# Design review: a minibinder against a cyclin N-terminal domain-containing protein

The binder covers a largely helical surface of a cyclin N-terminal domain-containing protein from Cucujiformia. One side of this surface mixes tyrosines with acidic and basic side chains. The other offers methionines, a leucine and a phenylalanine, along with loops whose backbone is open to hydrogen bonding. The binder has 64 residues in three helices.

Target sequence: MATFCIHEDKPNYEQHCSQHIKKFFSGIQEKKIGGSKCIENRSTFQSLNNSRKQDDAKRTKLKNEDSKECQLKNKQKKEEVEKLFLDNSFCKIDKENEIPSGMGEIENEYFPLSLLYTDEYRQDIWRYLTRSEAQAPRCNPNFILKQTDLSWNSRTILVDWLVSVADEFKLCENTFHLSVNYIDRFLSQIFVARNKFQLLGAAAMLLASKMEEYQPLDAQEWSYLTGYTFSPRQVLKMEQIILKALKFRMQPPTTYGFIQHLCSELRMDPKTVHLAMYFCDLALLEGEDYLDHLPSKLAASSVVLARHTLAKSKPWPQKLKKVSGYSLKELSPVVQRQQKTFRESPMREQKAVQTKYSSPKYNRVALVRPRALMLEYLEDED

Starting binder sequence: MSKREKDIEYLRKFRKEKFAEIKKLKESGENNDEKIAEILDEIYEASQFIRFSIHGLEELLKEL

Predicted structure:
């Protein structure tokens, strides 16, 4: 039922580019022509999620279940945790203001965010997460050589569409990061024809949403988001194939989680946090030269570049070096690569990441200009 | 209370108890880094299992 366009309360949603994405993948059946004409879109702690298409966006489900929650003083304690994190990271630029919570809390249920802002557990969590990422299954950084029907540009087009959907339906950032992780690991093992690539993306997002969102979009909604190119049954079947191929290892640490951890150490201002997230998302969109770096290293590099770009006195202070174990010299090659990505991003056809981070919710960090990066600036202190 | 709500509440209580255990270990003054990592693993495994249970995915786990 394609009522997405009919709902009068959704004036801002008509510009979803799922039809453009559908045309791209269908038209590339002719292939060889390439060209990413796909248009993108954009788009919390649960966000989400919205889930949203209803009009007002997201929050019909929140209204139904949440009406009792809104009164609880136990909700007060949950909100205190979220507020502490948001006050330090996001500045309460919430898409729906009235949905500050639901989705994000579930996203972080096994490591409550308040623990990142207390010294008591912060280093234990860092140690655990870095151990976990070292043992987690990782993609083959060169998987594209084995994917004869796909290119890095095909991956960029798909990831751009995922960013657009995640931003529009207010899915959590970690949901998006997990979906890209699943896609890259899947492509490392299994051939995917171009005409099934969007199916992989939809199913990966459905599965990531089940791991991270309070109320994920369902298979029928993901089918709709593909323009009904794939039935809900096909989406659910692909989900099962992904689960088995990835051996049910579905919650690796993500670069986003490490960015949040590093930012909590200095209680960084929201603009710095959002700019680091922006650099990370640009790297995920590009893929090619970034896939062989550990999430913690890419996170640290994103923080270095964000702090440098905003002219902080120390882009990588001793406290972060001590916490992370990364020296600035060790990070320098990745920082320089991210600077190149940053400088080149205005020329990229796929705009969903820039569009998302041009909004006030993210302090418009996509509008920040690159700042010259000199090797002397990347020297460790003492 | 729905199954989903019960599972989420169980996970919250489980985490709270496990972080209380971590707090005791840190207060002992001994080097308990490995025990703390084991407790964090327990929290992680419980969270993932509850997520599979909420969405009916645990039946697929039996095929492993």
């Amino acid at each position: 039922m394609a009522t997405f366009c009919i709902h009068e309360d959704k004036p801002n949603y008509e510009q979803h580019c799922s039809q453009h994405i559908k045309k791209f993948f269908s038209g590339i059946q002719e292939k060889k022509i390439g060209g990413s004409k796909c248009i993108e879109n954009r788009s919390t702690f649960q966000s989400l999620n919205n889930s949203r298409k209803q009009d007002d966006a997201k929050r019909t489900k929140l209204k139904n279940e949440d009406s009792k929650e809104c009164q609880l003083k136990n909700k007060q304690k949950k909100e205190e945790v979220e507020k502490l994190f948001l006050d330090n990271s996001f500045c309460k630029i919430d898409k729906e203001n009235e949905i500050p919570s639901g989705m994000g809390e579930i996203e972080n249920e096994y490591f409550p965010l308040s623990l990142l802002y207390t010294d008591e557990y912060r280093q234990d969590i860092w140690r655990y997460l870095t151990r976990s990422e070292a043992q987690a299954p990782r993609c083959n950084p060169n998987f594209i050589l084995k994917q004869t029907d796909l290119s890095w540009n095909s991956r960029t087009i798909l990831v751009d569409w995922l960013v657009s959907v995640a931003d529009e339906f207010k899915l959590c950032e970690n949901t998006f990061h997990l979906s890209v992780n699943y896609i890259d690991r899947f492509l490392s093992q299994i051939f995917v024809a171009r005409n099934k690539f969007q199916l992989l993306g939809a199913a990966a997002m459905l599965l990531a949403s089940k791991m991270e969102e309070y109320q994920p979009l369902d298979a029928q909604e993901w089918s709709y988001l593909t323009g009904y190119t794939f039935s809900p049954r096909q989406v659910l079947k692909m989900e099962q194939i992904i689960l088995k191929a990835l051996k049910f290892r579905m919650q690796p640490p993500t670069t986003y989680g490490f960015i949040q951890h590093l930012c909590s150490e200095l209680r960084m201002d929201p603009k710095t946090v959002h700019l680091a997230m922006y650099f990370c998302d640009l790297a995920l969109l590009e893929g090619e030269d970034y896939l062989d770096h550990l999430p913690s290293k890419l996170a640290a590099s994103s923080v270095v570049l964000a702090r440098h770009t905003l002219a902080k006195s120390k882009p990588w202070p001793q406290k972060l070096k001590k916490v992370s174990g990364y020296s600035l010299k060790e990070l320098s090659p990745v920082v320089q690569r991210q600077q190149k990505t940053f400088r080149e991003s205005p020329m990229r056809e796929q705009k969903a990441v820039q569009t998302k981070y041009s909004s006030p919710k993210y302090n418009r960090v996509a509008l920040v200009r690159p700042r010259a990066l000199m090797l002397e600036y990347l020297e460790d202190e003492d | 209370m729905s199954k989903r709500e019960k599972d989420i509440e169980y996970l919250r209580k489980f985490r709270k108890e496990k972080f209380a255990e971590i707090k005791k270990l840190k207060e002992s003054g001994e080097n308990n880094d490995e025990k703390i990592a084991e407790i964090l693993d327990e929290i992680y495994e419980a969270s993932q299992f509850i997520r599979f249970s909420i969405h009916g995915l645990e039946e697929l786990l039996k095929e492993l």

Every structure and outcome here is a computed prediction, with no binding experiment behind it. Each variant is built on the best design so far, called the working design, and compared with it.

At the start, binder helix 1 lies against the target's E109, E120 and Y121. Helix 2 runs from the target's R127 and Y128 to its M211 and F248, and helix 3 rests on the target's L243 and F248.

## Variant 1: D41E

Against the starting design, D41E is predicted to make a better binder. In helix 2, the binder's D41 packs against the target's Y128 and hydrogen-bonds to it. Glutamate keeps the charge and reaches one carbon farther, preserving the packing but losing the hydrogen bond. The pose shifts, and the binder's Y44 also loses its hydrogen bond to the backbone of target Q251. These contacts do not explain the gain. D41E is carried forward.

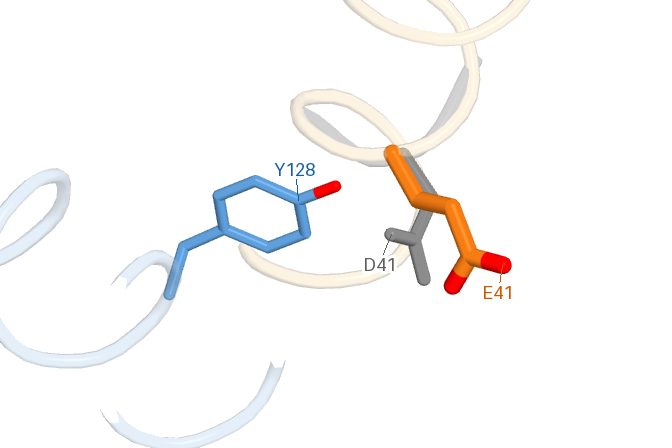
D41E beside target Y128, with the old binder laid onto the new pose; in the close-ups, the old side chain is gray, the new one orange and target residues blue. Each close-up shows one of several predicted models, with close polar atoms joined by dashes; the description keeps to bonds found in a majority of the models.

## Variant 2: L57K

With L57K, predicted binding drops sharply. The binder's L57, in helix 3, packs against the target's L243. With lysine there, the binder has no reliable placement on the target. The likely cause is that a charged group suits this hydrophobic contact poorly, since burying it means giving up water. Leucine stays.

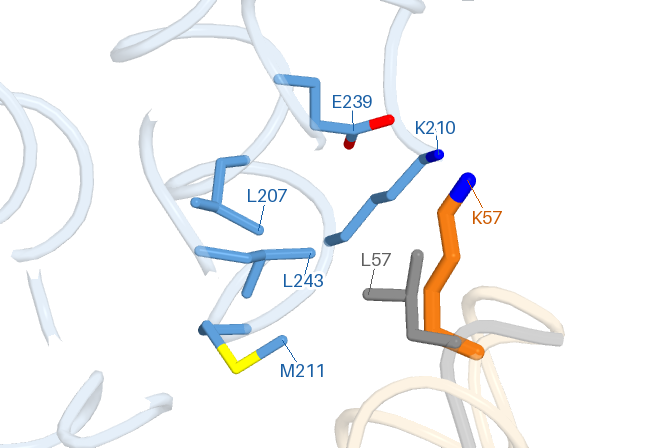
L57K laid onto the earlier pose, with target L207, K210, M211, E239 and L243.

## Variant 3: A37T

The predicted affinity of A37T comes out ahead of the working design. In helix 2, the binder's alanine only grazes the target's Y128 and R131. Threonine packs against both, and the pose shifts. Its extra methyl and hydroxyl probably fill space that alanine leaves open between the helix and the target. A37T joins D41E in the working design.

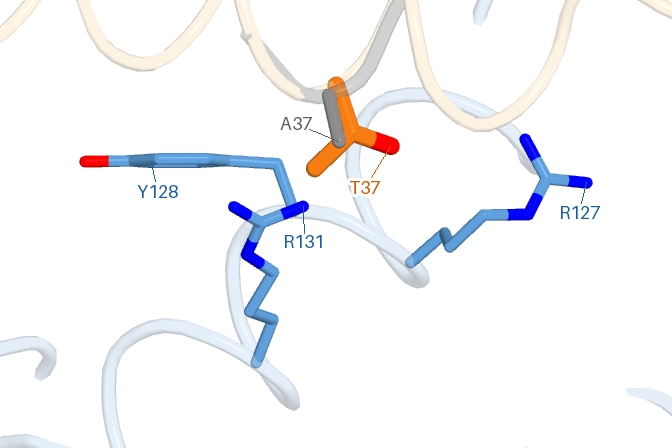
A37T with target R127, Y128 and R131.

## Variant 4: Y44V

Y44V is expected to leave affinity about where it is. In the working design, Y44 of binder helix 2 packs against the target's Y110, Y128 and Q251, and once again hydrogen-bonds to the Q251 backbone. In a shifted pose, valine keeps Y110 and Y128, gives up Q251 and picks up the target's F111. The new hydrophobic contact may offset the losses, and the tyrosine's hydrogen bond appears dispensable. With no gain, the working design keeps tyrosine.

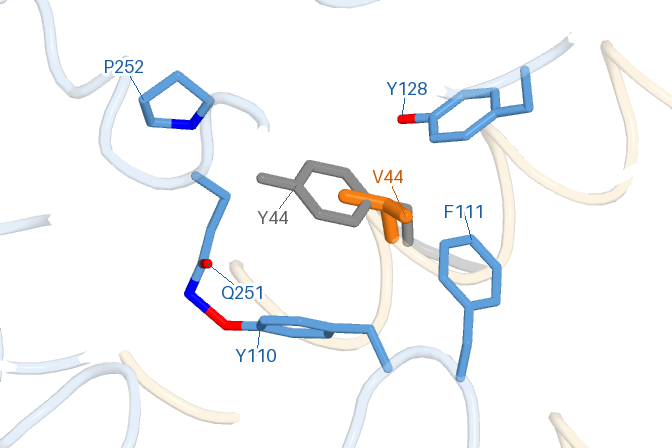
Y44V with target Y110, F111, Y128, Q251 and P252.

## Variant 5: R12M/F19P

R12M/F19P strongly destabilizes the modelled complex. Both positions lie in binder helix 1, where R12 has no lasting target contact and F19 packs against the target's L115 and Y121. The variant yields no dependable pose. Proline is the likelier culprit, because it removes an aromatic contact and lacks the backbone NH that a helix needs. Neither replacement is tested alone, however, and neither is kept.

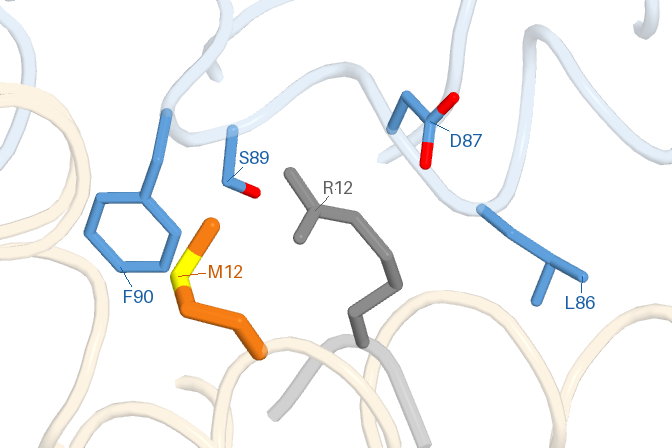
R12M laid onto the earlier pose, with target L86, D87, S89 and F90.

## Variant 6: D33I/E63I

Against the working design, D33I/E63I is predicted to make a far poorer binder. D33, in binder helix 2, packs against the target's R127 and forms a salt bridge with it, although it also sits near the like-charged target D124. E63, in helix 3, forms a salt bridge with the target's K244.

I33 retains only the packing, I63 makes no stable contact, and the binder takes a different pose. Losing charge pairs at opposite ends of the interface plausibly outweighs any relief from repulsion, though the share of each replacement is unknown. Both acidic residues stay.

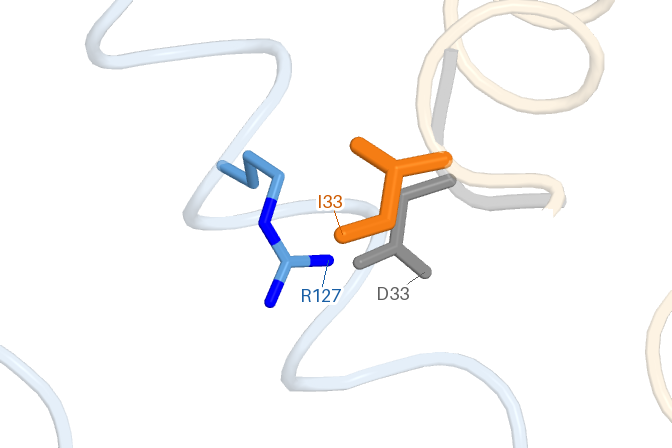
D33I beside target R127, with the old binder laid onto the new pose.

## Variant 7: K26H

For K26H, computed binding falls steeply. The binder's K26, in helix 1, packs along the target's E120 and Y121, hydrogen-bonds to the E120 backbone and forms a salt bridge with target D124. Histidine gives no trustworthy pose. It is shorter, stiffer and mostly uncharged at neutral pH, so it probably cannot combine lysine's reach and charge. Lysine is retained.

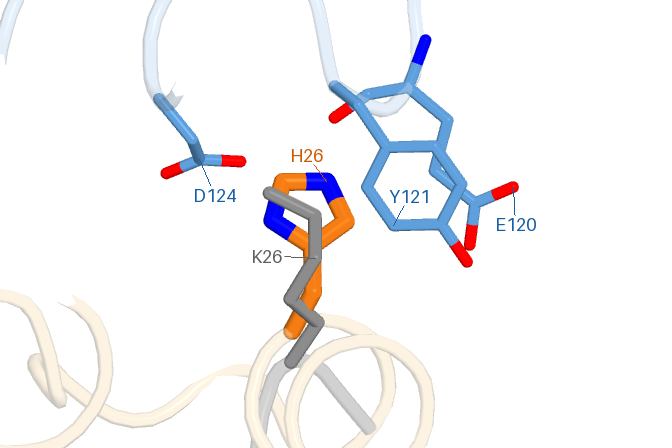
K26H laid onto the earlier pose, with target E120, Y121 and D124.

## Variant 8: Y44V/Q48P

The predicted affinity of Y44V/Q48P comes out far behind the working design. The binder's Y44 contacts the target's Y110, Y128 and Q251. One turn along helix 2, Q48 packs against target Q251 and hydrogen-bonds to the backbone of target F248, M250 and Q251.

The variant has no convincing placement. Since Y44V alone is about neutral, suspicion falls on Q48P, either by itself or in combination. Proline cannot supply glutamine's hydrogen bonds and is likely to distort the central helix. The pair is dropped.

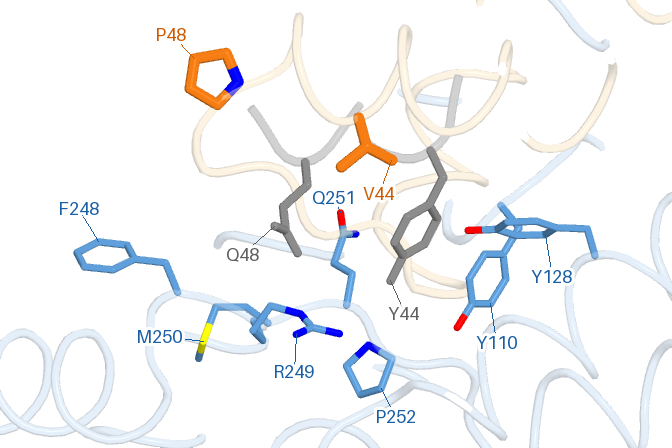
Y44V/Q48P laid onto the earlier pose, with target Y110, Y128, F248, R249, M250, Q251 and P252.

## Variant 9: T37D

T37D is predicted to roughly preserve affinity. The binder's T37 packs against the target's Y128 and R131. Aspartate keeps the Y128 contact and, as the pose shifts, forms salt bridges with target R127 and R131. Exposed charge pairs often repay little more than the cost of shedding water, which may explain the even result. Threonine remains, though either residue seems to serve better than alanine.

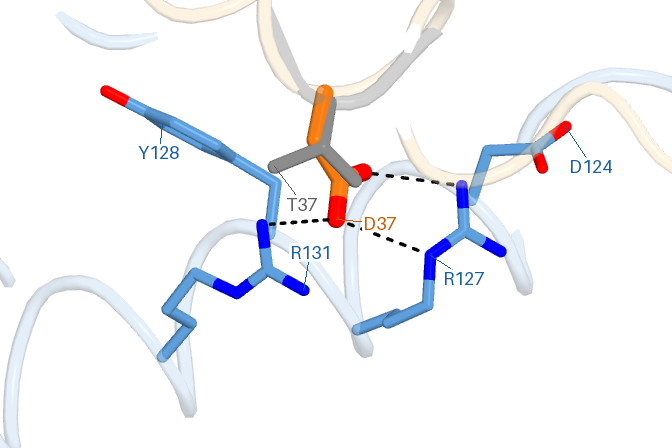
T37D with target D124, R127, Y128 and R131, the old binder laid onto the new pose.

## Variant 10: K26I

K26I severely destabilizes the predicted complex. Isoleucine replaces the helix 1 lysine that contacts the target's E120, Y121 and D124, and no reliable pose emerges. It offers hydrocarbon for packing, but its side chain can form neither a salt bridge nor a hydrogen bond. Together with K26H, this suggests that the acidic patch needs a long, positively charged partner. K26 stays.

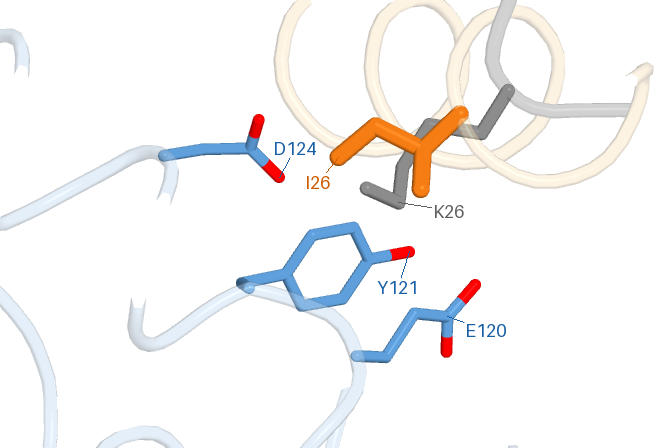
K26I laid onto the earlier pose, with target E120, Y121 and D124.

## Variant 11: L40D

Compared with the working design, L40D is expected to bind much more weakly. The binder's L40, in helix 2, packs against the target's F111, D124 and Y128. With aspartate, the binder cannot be placed with confidence. The replacement probably costs twice, removing hydrophobic surface from beside the aromatic rings and bringing a negative charge close to target D124. Leucine is kept.

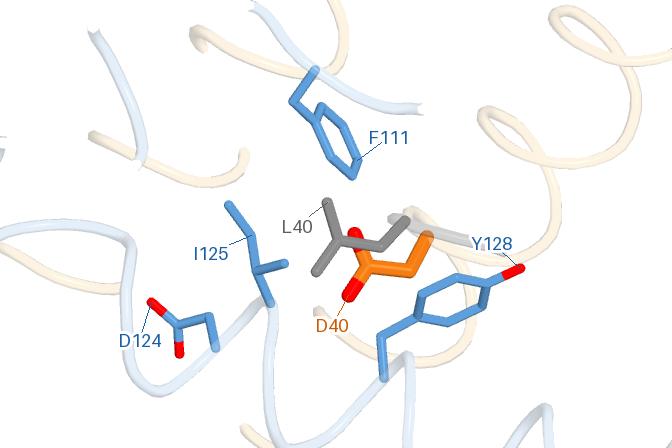
L40D laid onto the earlier pose, with target F111, D124, I125 and Y128.

## Variant 12: R12N/Y44L

With R12N/Y44L, modelled binding goes down by a wide margin. In binder helix 1, N12 packs against the target's N88, whereas arginine has no persistent partner. In helix 2, L44 keeps target Y128 but loses the tyrosine's contacts with target Y110 and Q251, and the pose shifts.

Unlike valine, leucine picks up no contact with target F111. That may contribute, but it hardly accounts for so large a drop, and R12N could be responsible too. Neither replacement goes forward.

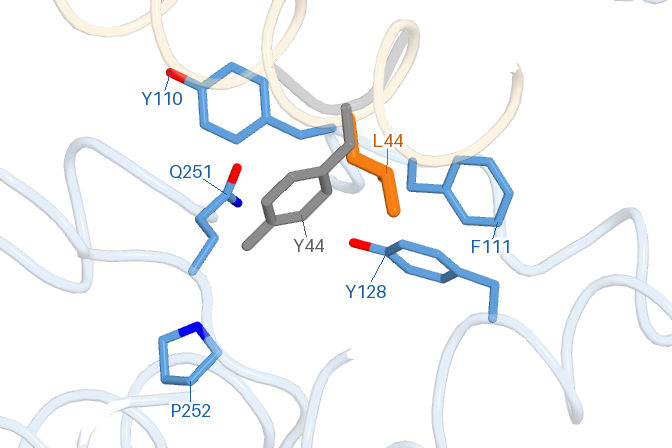
Y44L with target Y110, F111, Y128, Q251 and P252.

## Variant 13: I8M/L64M

The predicted affinity of I8M/L64M comes out about even with the working design. In binder helix 1, I8 makes no regular target contact, and M8 merely brushes the target's N108. At the binder's C-terminus, methionine packs against target K247 and F248, as leucine does. The pose shifts, but these hydrophobic exchanges appear to add little. The working design is unchanged.

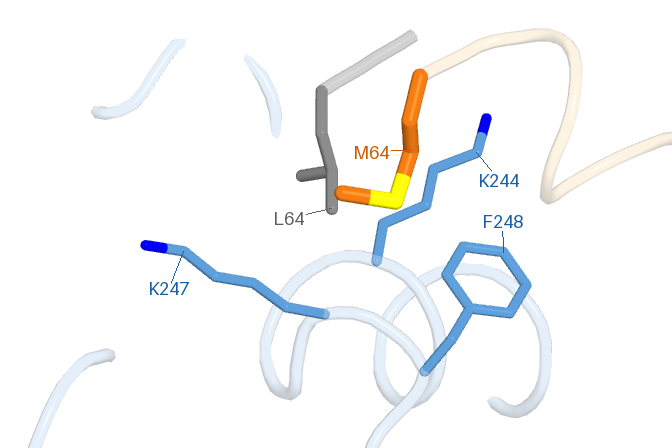
L64M with target K244, K247 and F248.

## Variant 14: I54K/K62L

I54K/K62L is predicted to enhance affinity. In binder helix 2, I54 has no consistent target contact, while K54 forms a salt bridge with the target's E109. Position 62, in helix 3, stays clear of the target as either lysine or leucine. The pose shifts, and the binder's Y44 loses its packing against target Y110.

The new charge pair is the most visible explanation, but K62L could act through the binder's own fold, so the credit cannot be divided. Both replacements are carried forward.

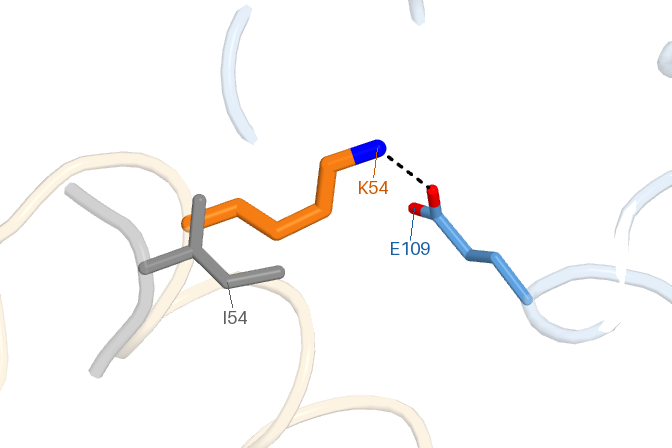
I54K beside target E109, with the old binder laid onto the new pose.

## What this target wants from a binder

The best design overall is A37T/D41E/I54K/K62L. It is predicted to bind far better than the starting design, and its interface is modelled with confidence.

Final binder sequence: MSKREKDIEYLRKFRKEKFAEIKKLKESGENNDEKITEILEEIYEASQFIRFSKHGLEELLLEL

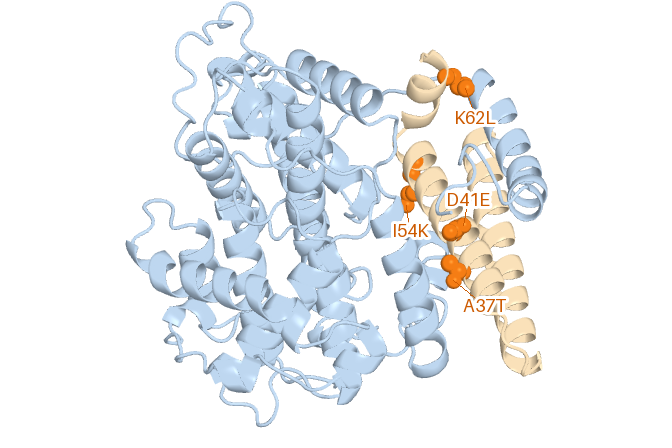
The whole final complex, with the target pale blue, the binder pale orange and the side chains that differ from the start as orange spheres.

The predictions favor hydrophobic side chains at binder positions 40 and 57. L40 packs against target Y128, while L57 appears sensitive to charge even though it has no steady contact in the final pose. The binder's F19 and I22 cover target Y121, and F52, L60, L61 and L64 gather around target F248. Q48, R51 and H55 supply hydrogen bonds to the target backbone. Most of these positions are not varied alone, so their importance is inferred from the structure.

Around this packing, the predictions favor complementary charge. The binder's K26 pairs with target D124, R51 and K54 with target E109, D33 with target R127, and E34 and E41 with target R131. Position 37 does well with threonine or aspartate, and position 44 accepts tyrosine or valine.

The predictions argue against aspartate at binder position 40, lysine at 57, histidine or isoleucine at 26, and removing the acids at 33 and 63 together. They also discourage the R12N/Y44L combination and, on the evidence of paired replacements, proline within the contacting helices.